User: What chemical problem does this site on a putative pterin-4-alpha-carbinolamine dehydratase from Chloroflexota pose for my nanobody?

Target: MSLLNKDCVKTRAETPKLQDTEIKELLKETPCWTISHETKIPHLIREFEFSDFASSLEFVNQVGVDSDKQDHHPKIVLEWGLVRVEWWTHSIGGLHINDFIMAFRCDRIYE

Starting nanobody: EVQLVESGGGVVQPGGSLRLSCVASRIDISIYRMAWYRQTPGNQRDWLATIFLFGDTEYADSVKGRFTVSRDNAKNTVYLQMNSLRPEDTALYYCRDDFEDYWGQGTLVTVSS

Expert: The site mixes charged and nonpolar side chains across loops and helices, so a binder must cover greasy surfaces while accommodating the charges beside them. All structures and binding outcomes here are computed, not measured. Numbering is sequential along each chain, with no antibody scheme. Each variant builds on the template, the best design so far.

User: Is this binder improved by F52W?

Expert: It appears not; predicted binding worsens. Phe52 in the binder's CDR2 rests against target Gln19, whereas tryptophan cannot be placed reliably. The larger ring may not fit.

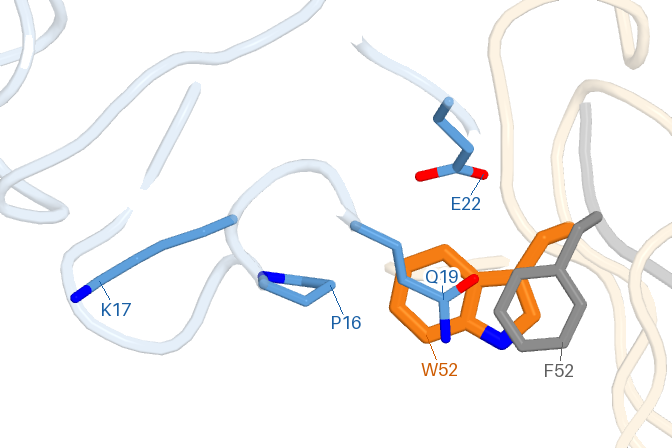
F52W near target Gln19 and Glu22, with the old side chain gray, the new one orange and target residues blue. These views use one predicted model apiece and draw its polar contacts as dashes; the description keeps to bonds found in a majority of the models.

User: True or false: D101G weakens binding.

Expert: False, predicted binding strengthens. Asp101 in CDR3 forms a salt bridge with target Arg12, which glycine only grazes. Losing that bridge does not explain the gain, though backbone freedom might. D101G enters the template.

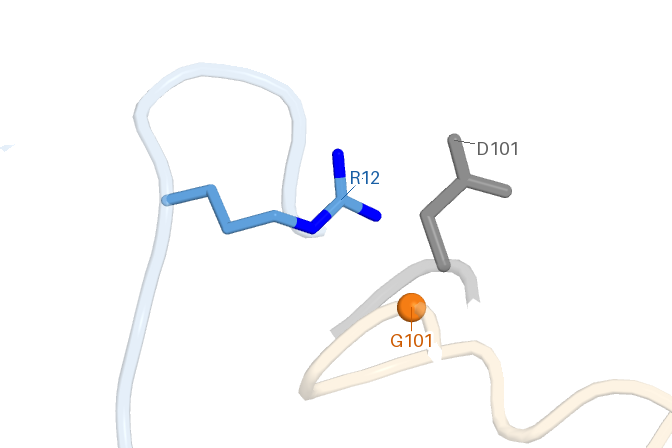
D101G beside target Arg12.

User: Would ordering E58K give me a better binder?

Expert: No, a worse one is predicted. Glutamate and lysine at this CDR2 position both just brush target Gln19, so the contacts leave the loss unexplained.

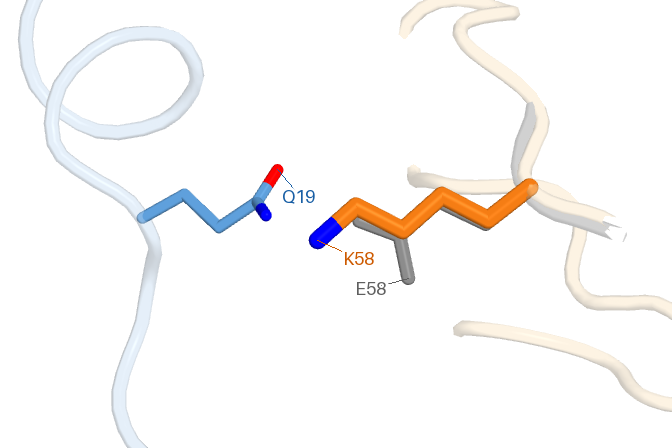
E58K beside target Gln19.

User: What's the effect of D28P+S30L?

Expert: Negative, and strongly so in the prediction. In CDR1, Asp28 forms a salt bridge with target Lys6, while Ser30 skims target Met1 and Lys6. Neither replacement has a dependable modelled position. Losing the charge pair or reshaping the loop could be responsible.

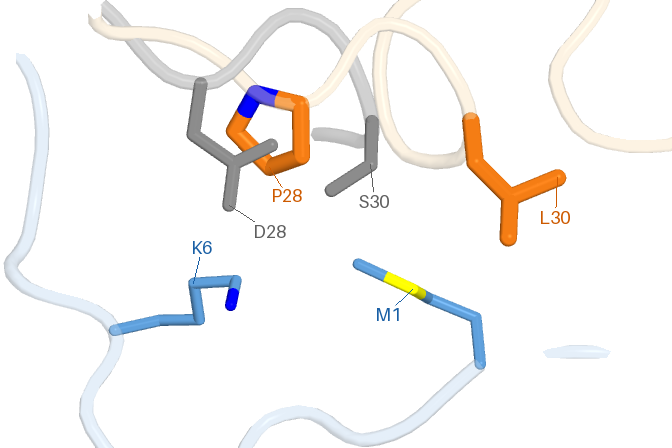
D28P+S30L near target Met1 and Lys6.

User: Does F52W+G101N make this a weaker binder?

Expert: Yes, it is predicted to be far weaker. The template's Phe52 lies against target Gln19 and Glu22, and its Gly101 hardly reaches target Arg12. The placement of both new residues is uncertain. F52W hurts the starting design too, but asparagine's share is unknown.

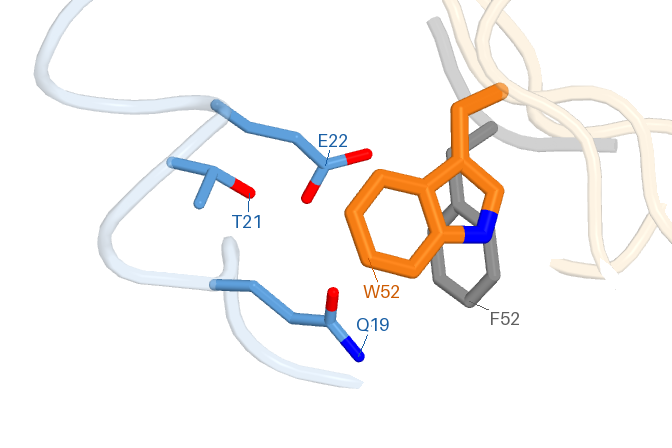
F52W near target Gln19, Thr21 and Glu22.

User: Is the binder improved by S30W+F99A?

Expert: It appears not; computed binding worsens sharply. Phe99 in CDR3 contacts target Ile97 and hydrogen-bonds through its backbone to target Thr15, while binder Ser30 is peripheral. Neither replacement settles into a clear position. Removing the ring plausibly costs nonpolar contact, though the added tryptophan may also interfere.

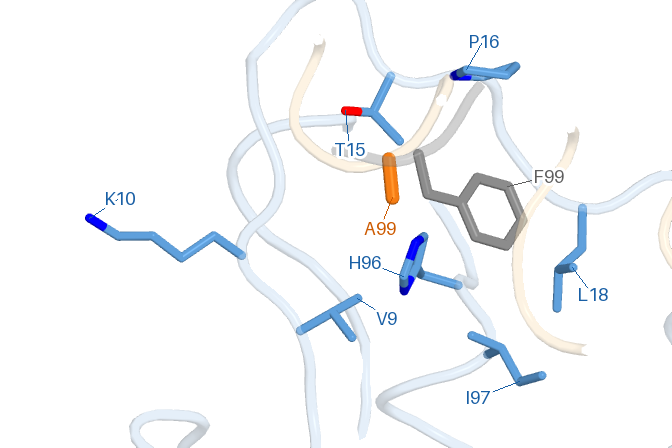
F99A near target Thr15, Pro16, His96 and Ile97.

User: True or false: I31L weakens binding.

Expert: True, predicted binding becomes much weaker. Ile31 in CDR1 leans on target Lys6. Leucine instead meets target Ile97, which binder Phe99 stops touching. Moving a methyl branch may be enough to disturb the neighboring packing.

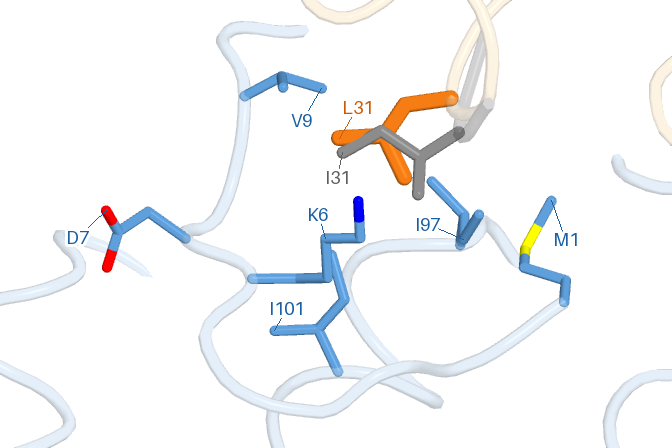
I31L near target Lys6, Val9 and Ile97.

User: Would ordering F99L give me a better binder?

Expert: No, it is expected to be worse. Leucine touches target Thr15 and makes backbone hydrogen bonds to it and target Arg12, but gives up target Ile97. Binder Arg33 also leaves target Pro16. The aromatic ring seems to offer reach that leucine lacks.

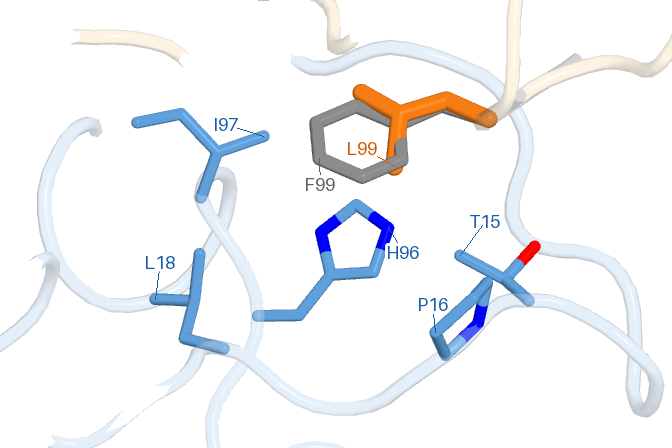
F99L near target Thr15, Pro16 and Ile97.

User: What does R96N do to binding?

Expert: Negative, by prediction. Neither residue at this CDR3 position holds a steady target contact. Binder Ser30 gains a hydrogen bond to target Lys6, but binder Phe99 loses target Thr15 and Ile97, and binder Leu53 loses its backbone bond to target Glu22. Arginine may support the loops indirectly.

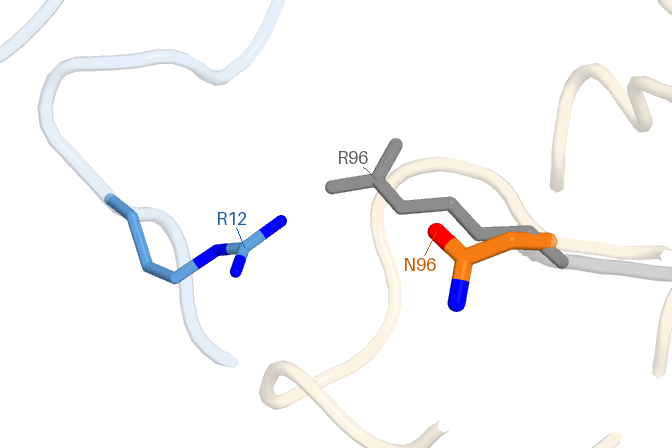
R96N near target Arg12.

User: Does F52D make this a weaker binder?

Expert: Yes, weaker as modelled. A ring lying against target Gln19 and Glu22 gives way to a negative charge beside that glutamate, which probably repels it. Binder Ser30 gains a hydrogen bond to target Lys6, but binder Arg33 and Leu53 lose contacts.

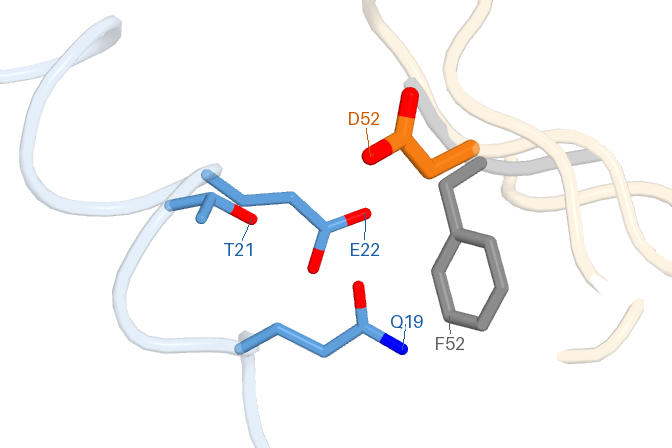
F52D near target Gln19, Thr21 and Glu22.

User: Is the binder improved by F54W+F99M?

Expert: It appears not; predicted binding worsens. Phe54 in CDR2 nestles among target Met1, Glu22, Glu25 and Leu26, while tryptophan trades Met1 and Leu26 for Thr21. At binder position 99, methionine abandons target Thr15 and Ile97 for Glu22. Contacts shift elsewhere too, suggesting a repositioned binder, and neither mutation can be blamed alone.

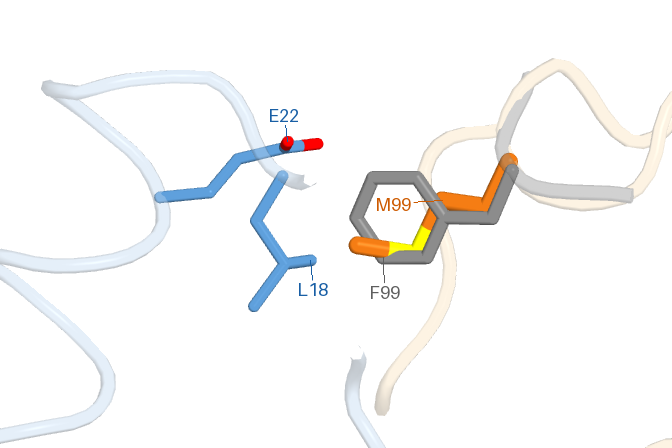
F99M near target Leu18 and Glu22, with the old binder laid onto the new pose.

User: True or false: R33Y+E58K weakens binding.

Expert: False, a stronger binder is predicted. Arg33 in CDR1 touches target Pro16, hydrogen-bonds to the target's Lys17 backbone and pairs with its Glu22. Tyrosine lies against both Pro16 and Glu22, hydrogen-bonding to the latter. Binder Ile31 gains target Ile97, and binder Phe99 gains target His96. Binder Lys58 has no lasting contact and hurts alone, so tyrosine is the likelier source of the gain. Both mutations join the template.

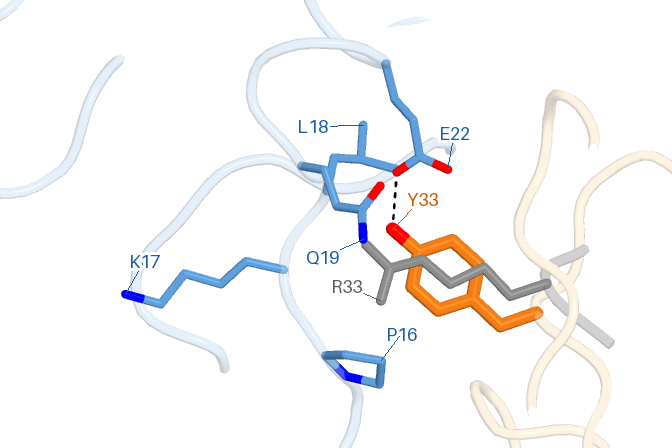
R33Y near target Pro16, Lys17 and Glu22.

User: Would ordering F99L on this template give me a better binder?

Expert: No, a far worse one is predicted. Binder Phe99 now spans target Thr15, Pro16, His96 and Ile97. Leucine keeps only Thr15 of these, adding target Val9 and a backbone bond to target Arg12. Binder Ile31, Leu53 and Glu100 also lose contacts, suggesting that the ring steadies the wider interface.

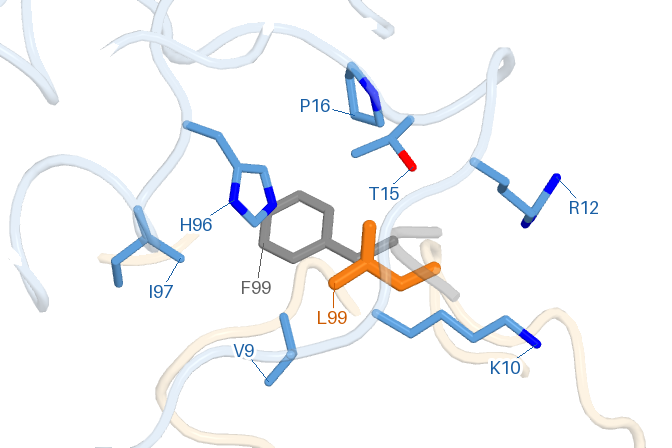
F99L near target Val9, Arg12, Thr15, His96 and Ile97.

User: What's the effect of Y32S?

Expert: Positive, as computed. Tyr32 in CDR1 touches target Val9, while serine has no persistent partner. However, neighboring binder Tyr33 gains a hydrogen bond to the target's Lys17 backbone, so the smaller residue may let it settle better. Y32S is carried forward.

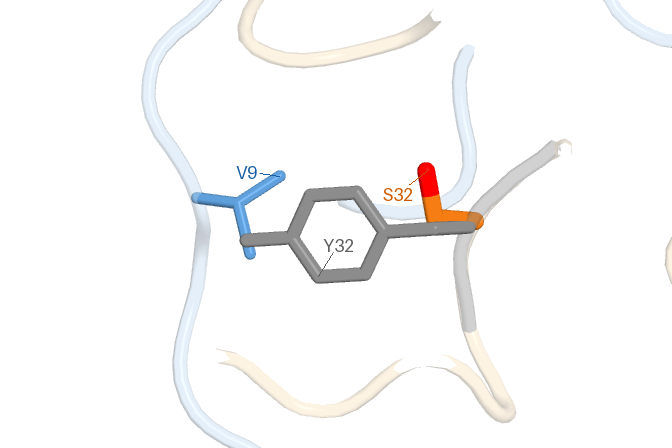
Y32S beside target Val9.

User: Does S30R make this a weaker binder?

Expert: Yes, predicted binding weakens. Binder Ser30 only skims target Met1 and Lys6, whereas arginine brings a positive charge close to that lysine. Repulsion is the likely cost.

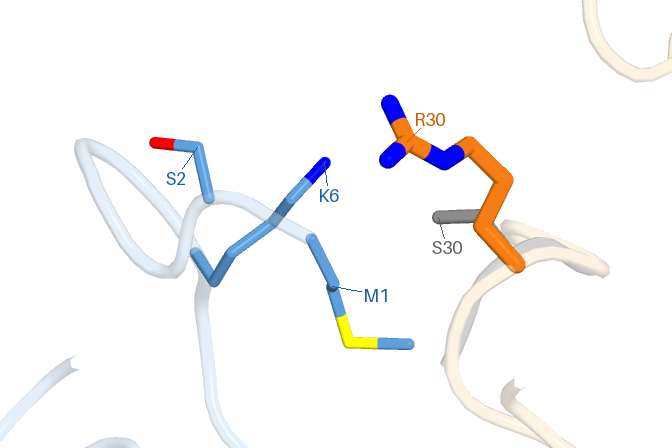
S30R near target Met1, Ser2 and Lys6.

User: Is the binder improved by F99Y?

Expert: It appears not; modelled binding worsens. Tyrosine keeps phenylalanine's contacts, and binder Ile31 gains target Val9, but binder Tyr33 loses its bond to target Lys17. That loss, or the cost of burying a hydroxyl, may explain the result.

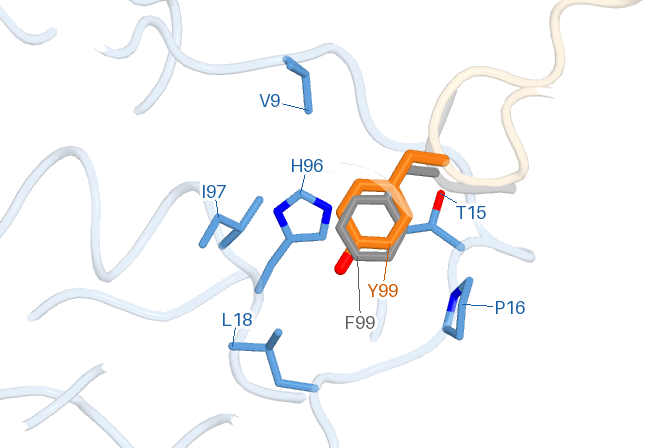
F99Y near target Thr15, Pro16, His96 and Ile97.

User: Which design comes out best, and what does this target want?

Expert: The best carries Y32S+R33Y+E58K+D101G. It is predicted to bind far better than the start, with a confidently modelled interface.

Final nanobody: EVQLVESGGGVVQPGGSLRLSCVASRIDISISYMAWYRQTPGNQRDWLATIFLFGDTKYADSVKGRFTVSRDNAKNTVYLQMNSLRPEDTALYYCRDDFEGYWGQGTLVTVSS

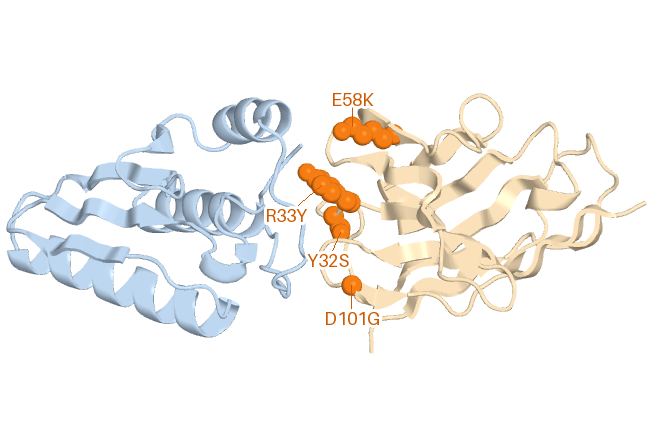
The final complex, with the target pale blue, the binder pale orange and the side chains of Y32S+R33Y+E58K+D101G as orange spheres.

The predictions favor phenylalanine at binder position 99, against target Thr15, Pro16, His96 and Ile97, and isoleucine at binder position 31, against target Lys6 and Ile97. Binder Tyr33, tested only alongside Lys58, offers a ring for target Pro16 and hydrogen bonds for target Lys17 and Glu22. Binder Phe52 covers target Gln19. The best design also keeps Leu53 and Phe54 around target Met1 and Glu22, and Asp28 paired with target Lys6, though no variant isolates their contributions. Small residues are preferred at binder positions 32 and 101, even at the expense of direct contacts.

The predictions disfavor like charges beside target Lys6 or Glu22, a larger ring at binder position 52, leucine at 31, and leucine or tyrosine at 99. They also caution against replacing binder Arg96 merely because it makes little contact with the target.